# Designing a nanobody against a DUF1292 domain-containing protein

The target is a DUF1292 domain-containing protein from Eubacteriales.

Target sequence: MLEIKTSSGFEIEINEQVLDNMELIDALSELEDNEFAISKVTLLVLGKEGKKRLYDHLRREDGTVPVQKVADEIGEIFTSQTGEAGKN

Starting nanobody, numbered sequentially: QVQLQESGGGLVQAGGSLRLSCAASGTVDGIVYMGWYRQAPGKERELVAGIYSGGSPNYADSVKSRFTISRDNAKNTVYLQMNSLKPEDTAVYYCAAARLGGGASSYWGQGTQVTVSS

Predicted complex (target, then binder):
């Protein structure tokens, strides 16, 4: 389990086995061609409950969840992993 | 806004080795994954190997003990060392990158041919 806190203050524990998932890799390869790919990436990385928590964390006063901020948060989660140091 | 430059393809005999390189340039901040896909004639494109920005690699089962992906963070470059090559490894190899930050985008290189003769 990886414990992650993003710069916006979002905190979550992630099972690092979610990174060993071809569906996640496929979704990452389709970001330009598939408008739903960021939603799928979010689900695959955070799970159903984690996705809901992230959306609630980012939700505006009008109830909408900014797509750009979701992408930024997920990007931070990928880059904040340090348990794999030295693997090149 | 990300450009991917591939190199290292060619013709090699079975049992031989090749090393592919993919250098990323442009707005490389926010790249979270880089990897290699391949496509043989009449077949679907498939992942060969990739590496997350945190350093975690993935491999297709068919190449797992024979291929090694690595990343040079200073050069924003990934390498695919391909050992013990087989004729079934013959394909066009494409570099791909996923970027999250300022939007979500994926990028593809032009492809480099790898041909393994028996």
């Amino acid at each position: 389990m990886l414990e992650i806190k993003t710069s916006s203050g979002f905190e979550i524990e992630i099972n690092e086995q979610v990174l060993d998932n071809m569906e996640l890799i496929d979704a990452l390869s389709e970001l330009e061609d598939n408008e739903f790919a960021i939603s799928k990436v979010t689900l695959l990385v955070l799970g159903k409950e984690g996705k809901k928590r992230l959306y609630d964390h980012l939700r505006r006063e009008d109830g909408t969840v900014p797509v750009q901020k979701v992408a930024d948060e997920i990007g931070e989660i990928f880059t904040s992993q340090t348990g794999e140091a030295g693997k090149n | 806004q990300v450009q991917l430059q591939e190199s290292g393809g060619g013709l090699v005999q079975a049992g031989g080795s090749l090393r592919l390189s993919c250098a990323a340039s442009g707005t490389v901040d926010g790249i979270v994954y880089m990897g290699w896909y391949r496509q043989a004639p009449g077949k679907e494109r498939e992942l060969v190997a990739g590496i997350y920005s945190g350093g975690s690699p993935n491999y297709a089962d068919s190449v797992k003990s024979r291929f090694t992906i690595s990343r040079d963070n200073a050069k924003n470059t990934v390498y695919l060392q391909m050992n013990s090559l087989k004729p079934e490894d013959t394909a066009v190899y494409y570099c791909a990158a996923a970027r999250l930050g300022g939007g979500a985008s994926s990028y593809w290189g032009q492809g480099t041919q790898v041909t393994v003769s028996s």

All structures here are computed, and every binding outcome is a prediction drawn from a modeled interface rather than a measurement.

## Y52->M/G54->N

Problem: In the binder's CDR2, Y52 hydrogen-bonds to the backbone of target L19 and packs against target L19, L24 and F78. Binder G54 grazes target F78, Q81 and E84. Is Y52->M/G54->N predicted to bind more tightly than the starting design?

Solution: No, predicted binding is far weaker. The variant has no reliable pose, so contacts cannot explain the loss, and neither replacement can be blamed alone.

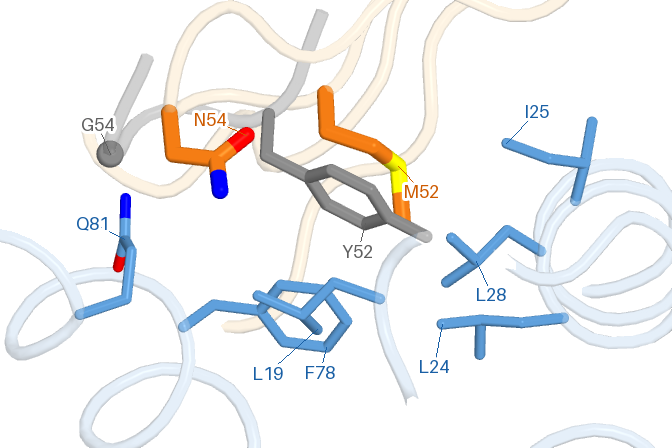
Y52->M/G54->N near target L19, L24 and F78, with old side chains gray, new ones orange and target residues blue. In every panel, a dashed line is a polar contact in that particular model; the text follows the consensus of the predictions, so the two can differ.

## S106->Y

Problem: Binder S106, in CDR3, touches target S29 and hydrogen-bonds to the backbone of target S29 and E32. Is the target expected to be bound less tightly after S106->Y?

Solution: No, more tightly in the model. Tyrosine lies against target L28, S29, L31 and E32, and binder W108 gains contact with target E32. Broader packing probably outweighs the lost hydrogen bonds, including those from binder N58 to target L19 and D20. This becomes the best design so far.

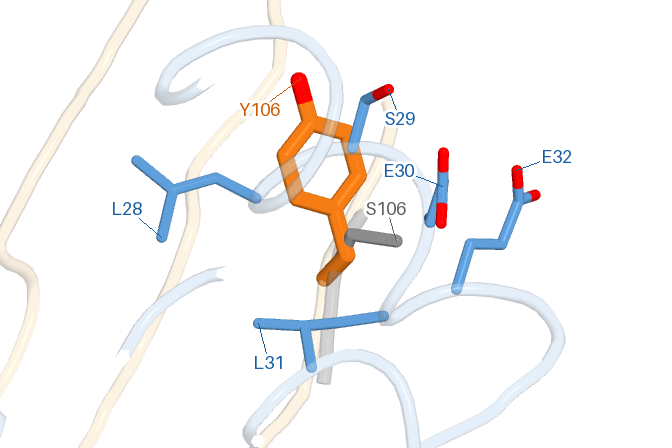
S106->Y beside target L28, S29, L31 and E32.

## Y106->A

Problem: Binder Y106 covers target L28, S29, L31 and E32. Assume Y106->A is introduced. Is binding predicted to drop?

Solution: Yes, it is predicted to drop. Alanine reaches only target S29, and binder W108 loses its packing and hydrogen bond with target E32. Like serine, alanine seems too small for this patch, so tyrosine stays.

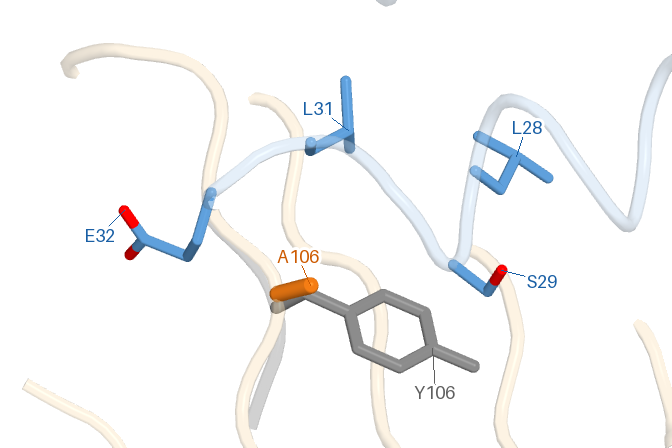
Y106->A beside target L28, S29, L31 and E32.

## Y52->V

Problem: Binder Y52 contacts target L19, L24 and F78, with a hydrogen bond to the L19 backbone. Is Y52->V a predicted improvement over the best design so far?

Solution: No, it is predicted to be on par, and is not kept. Valine retains target L24 and F78 but loses L19, while binder Y106 loses target L31. New contacts may compensate: binder S53 meets target F78, and binder S56 and N58 engage target D20. Tyrosine itself appears dispensable here.

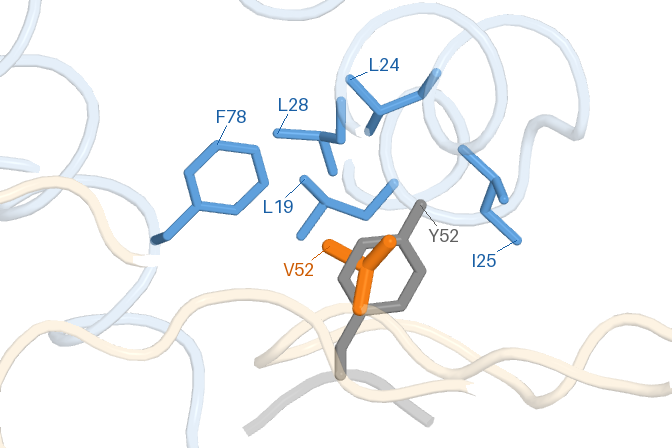
Y52->V near target L19, L24 and F78.

## G101->K

Problem: Binder G101, in CDR3, only brushes target D72. What is the expected binding outcome of G101->K?

Solution: Probably improved binding. Lysine also only brushes target D72, so contacts do not explain the gain. Its positive charge may suit this acidic neighborhood, although no salt bridge is seen. The best design so far now carries S106->Y/G101->K.

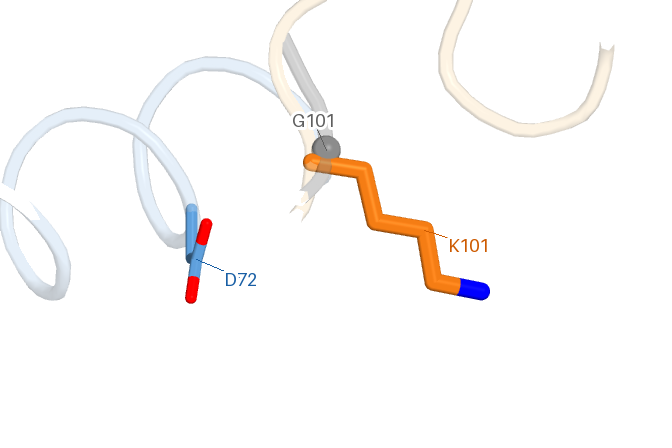
G101->K near target D72.

## G103->W

Problem: The backbone of binder G103, in CDR3, hydrogen-bonds to target D72. Is G103->W predicted to bind more tightly than the best design so far?

Solution: No, predicted binding is weaker. Tryptophan rests on target E35 and Q68, and the bond to D72 disappears. Binder V32 and S53 gain contacts with target G75 and F78, respectively, but the bulky ring probably fits this polar spot poorly. Glycine stays.

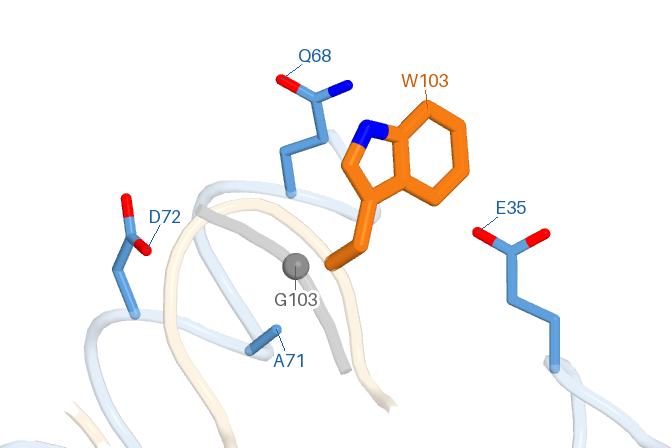
G103->W among target E35, Q68, A71 and D72.

## G102->L

Problem: Binder G102, in CDR3, makes backbone hydrogen bonds to target Q68 and D72. Is the target expected to be bound less tightly after G102->L?

Solution: Yes, less tightly in the model. Leucine keeps the bond to target Q68 and packs against it, but binder positions 102 and 103 both let go of target D72. The added side chain probably shifts the loop, a cost that new CDR2 hydrogen bonds to target F78 and T79 do not repay. The variant is dropped.

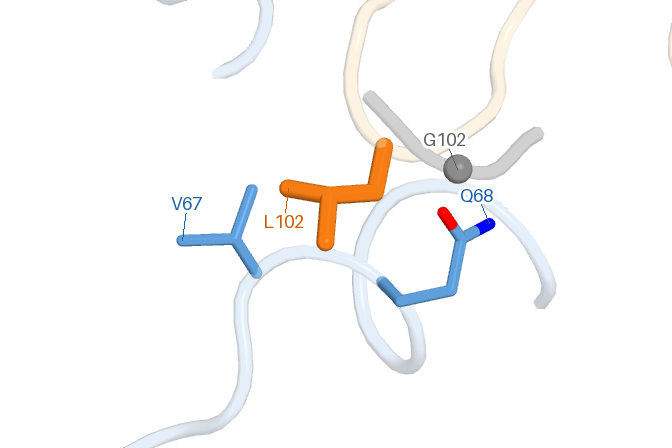
G102->L near target V67 and Q68, with the old binder laid onto the new pose.

## L100->I

Problem: Binder L100, in CDR3, nestles against target I38, I74, G75 and F78. Assume L100->I is introduced. Is binding predicted to drop?

Solution: Yes, a drop is predicted. Isoleucine gains target L31 and A71 but loses I74. Binder N58 regains its bond to target L19, while binder G103 loses its bond to target D72. Branching closer to the backbone may seat the loop less well in this hydrophobic site, so leucine stays.

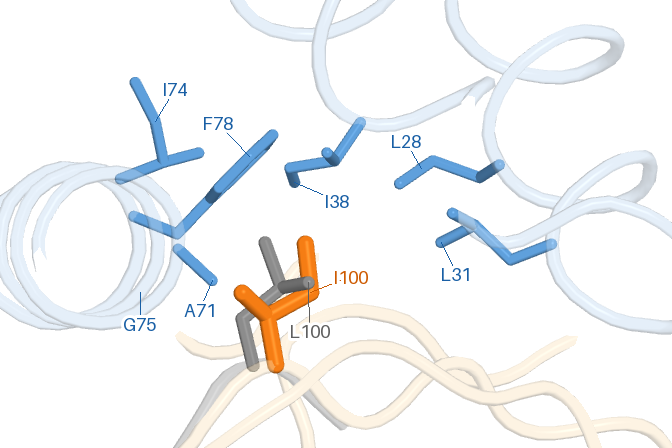
L100->I among target L31, I38, A71, I74, G75 and F78.

## G103->A

Problem: Binder G103 bonds to target D72 through its backbone. Is G103->A a predicted improvement over the best design so far?

Solution: No, it comes out on par in the model and is not kept. Alanine loses that bond and only skims target A71, while binder V32 gains target G75. The bond thus seems expendable, which points to bulk as tryptophan's likelier problem.

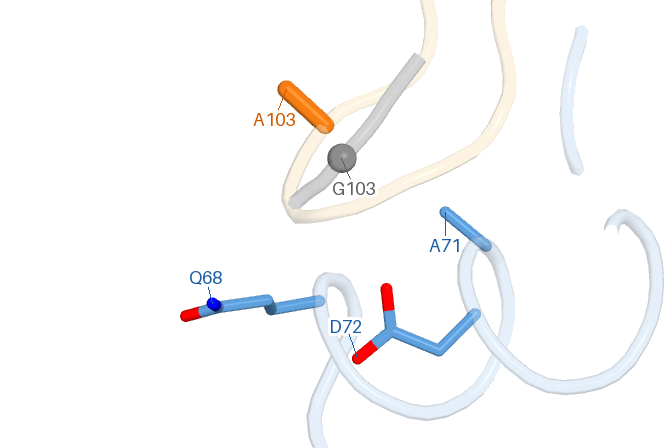
G103->A near target Q68, A71 and D72.

## A98->L

Problem: Binder A98, early in CDR3, sits against target L28. What is the expected binding outcome of A98->L?

Solution: Probably diminished binding. Leucine touches target L28 and L31, but binder Y33 and Y106 both lose target L28, and binder Y52 moves from target L24 to L28. Despite a few new contacts elsewhere, the larger side chain seems to crowd out its aromatic neighbors. Alanine stays.

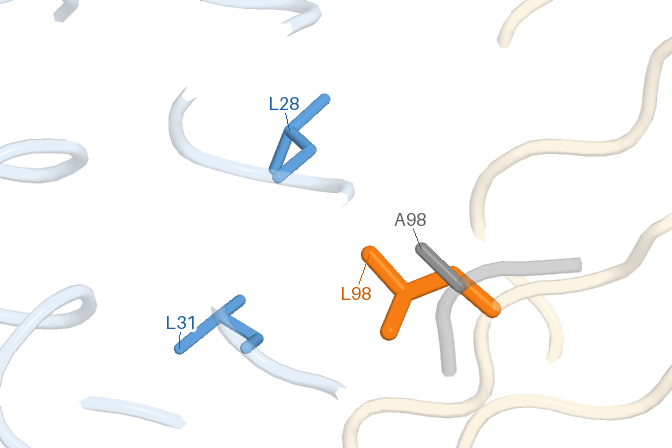
A98->L beside target L28 and L31.

## V32->P

Problem: Binder V32, in CDR1, leans on target F78. Is V32->P predicted to bind more tightly than the best design so far?

Solution: No, predicted binding is weaker, and valine stays. Proline still touches target F78, while binder A104 gains target I38 and binder G103 loses target D72. These shifts explain little; proline's rigid backbone may strain the loop.

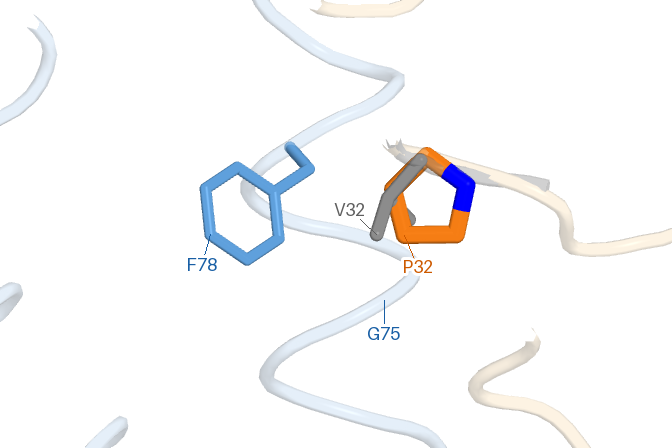
V32->P near target G75 and F78.

## S53->A/S56->Y

Problem: In the binder's CDR2, S53 grazes target F78, T79 and T82, and S56 grazes target L19. Is the target expected to be bound less tightly after S53->A/S56->Y?

Solution: No, more tightly in the model. Alanine packs against target T79, and tyrosine covers target L19 and D20. Binder V32 and L100 gain target G75 and A71, respectively, although binder Y52 loses its hydrogen bond. Firmer packing probably helps, but neither replacement can be credited alone. Both join the best design so far.

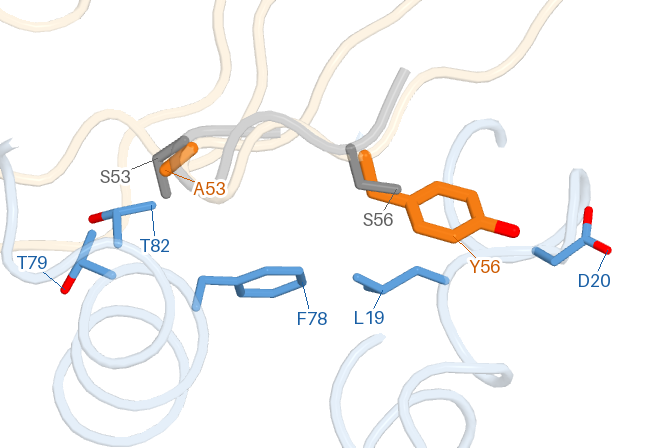
S53->A/S56->Y near target L19, D20, F78 and T79.

## V28->T/N58->V

Problem: Binder V28, in CDR1, has no lasting target contact. Binder N58, at the end of CDR2, touches target I25 and hydrogen-bonds to the backbone of target L19. Assume V28->T/N58->V is introduced. Is binding predicted to drop?

Solution: No, it is predicted to stay level. Threonine likewise makes no lasting contact, and valine keeps target I25. Binder Y52 takes over the bond to target L19, perhaps cushioning the change, while binder L47 and L100 lose target I25 and A71, respectively. Neither replacement is kept.

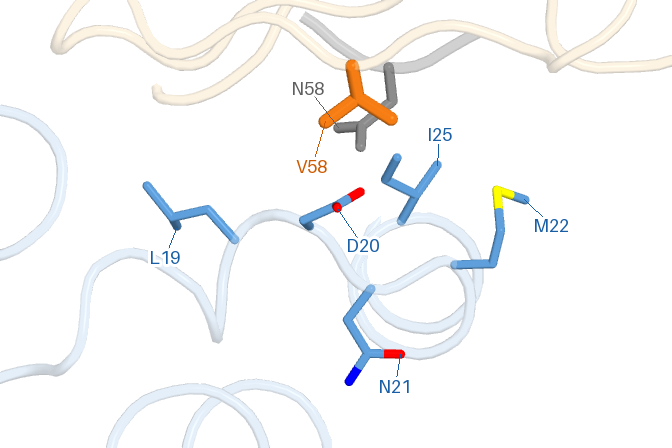
N58->V near target L19, D20, M22 and I25.

## V32->Q/I51->N

Problem: Binder V32 now packs against target G75 and F78, while binder I51, in CDR2, brushes target N88. Is V32->Q/I51->N a predicted improvement over the best design so far?

Solution: No, it is a predicted step backward and is dropped. Glutamine keeps both contacts, and asparagine holds none. CDR2 gains contacts with target E16, L19 and F78, but binder A98 loses target L28 and binder L100 loses target I38 and A71. Either polar replacement, or both, may loosen the hydrophobic packing.

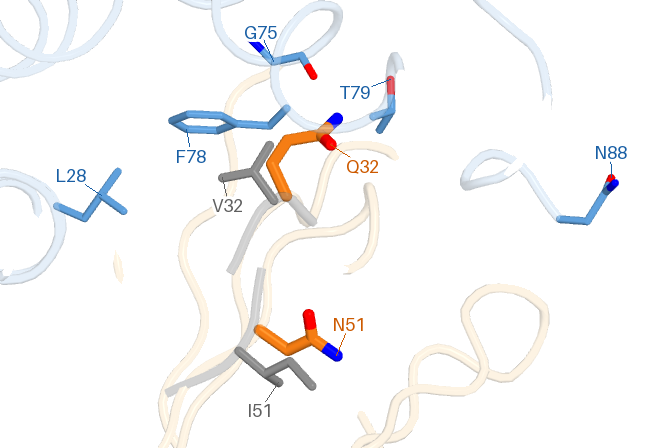
V32->Q/I51->N near target G75, F78 and N88.

## N58->V

Problem: Binder N58 touches target I25 and bonds to the backbone of target L19. What is the expected binding outcome of N58->V alone?

Solution: Probably unchanged binding. Valine keeps target I25, and binder Y52 again supplies the bond to target L19, suggesting that either binder position can fill that role. Asparagine stays.

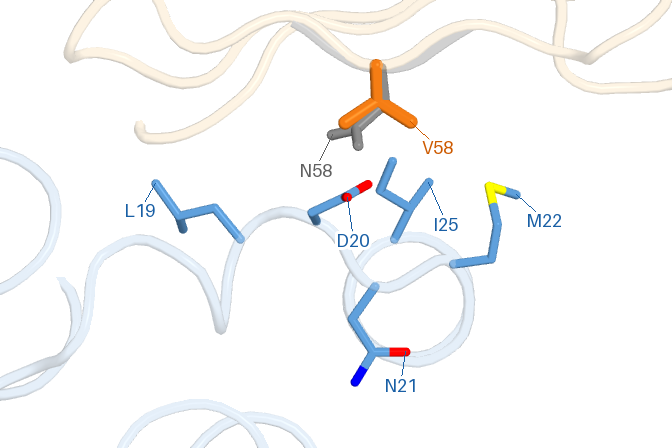
N58->V beside target L19 and I25.

## Y33->P

Problem: Binder Y33, in CDR1, lies across target I25 and L28. Is Y33->P predicted to bind more tightly than the best design so far?

Solution: No, predicted binding is far weaker. Proline keeps only target L28, while binder V32 loses target G75 and binder L100 loses target I38. Removing the aromatic ring and constraining the backbone may both contribute. The variant is dropped.

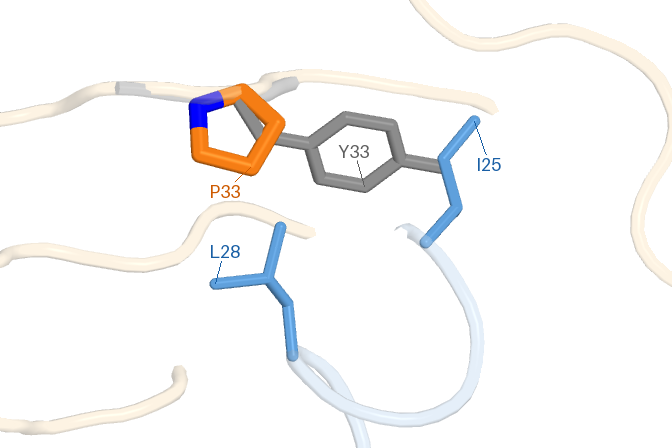
Y33->P beside target I25 and L28.

## What the target wants from a binder

The best design overall carries S53->A/S56->Y/G101->K/S106->Y. It has a confidently modeled interface and is predicted to bind far better than the start.

Final sequence: QVQLQESGGGLVQAGGSLRLSCAASGTVDGIVYMGWYRQAPGKERELVAGIYAGGYPNYADSVKSRFTISRDNAKNTVYLQMNSLKPEDTAVYYCAAARLKGGASYYWGQGTQVTVSS

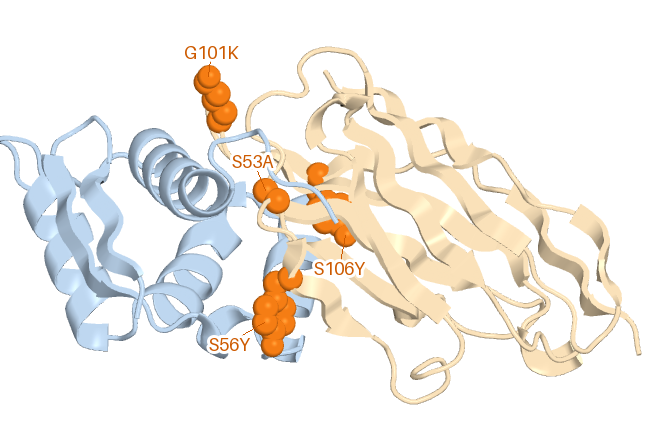
The final complex, with the target pale blue, the binder pale orange and side chains that differ from the start as orange spheres.

The predictions favor well-fitted packing against the target's helices. Binder Y33 and Y106 provide aromatic cover from either side of target L28, with a small A98 close by. Binder L100 fits against target I38, I74 and F78, and binder V32 adds a compact hydrophobic contact with target F78. In CDR2, they favor A53 and Y56 as a pair, against target T79, L19 and D20, while binder positions 52 and 58 each tolerate valine.

Near target D72, the predictions favor lysine at binder position 101, glycine at 102, and glycine or alanine at 103. Binder framework residues also contribute contacts, though their importance is untested: L47 with target M22 and I25, W108 with target E32, and S70, R71 and N73 with the target's tail at G86 and N88.

In the binder, the predictions argue against bulk at 98, 102 or 103, proline at 32 or 33, isoleucine at 100, a small side chain at 106, and the pairs Y52->M/G54->N and V32->Q/I51->N. New contacts alone are a poor guide, since they often come at the expense of existing ones.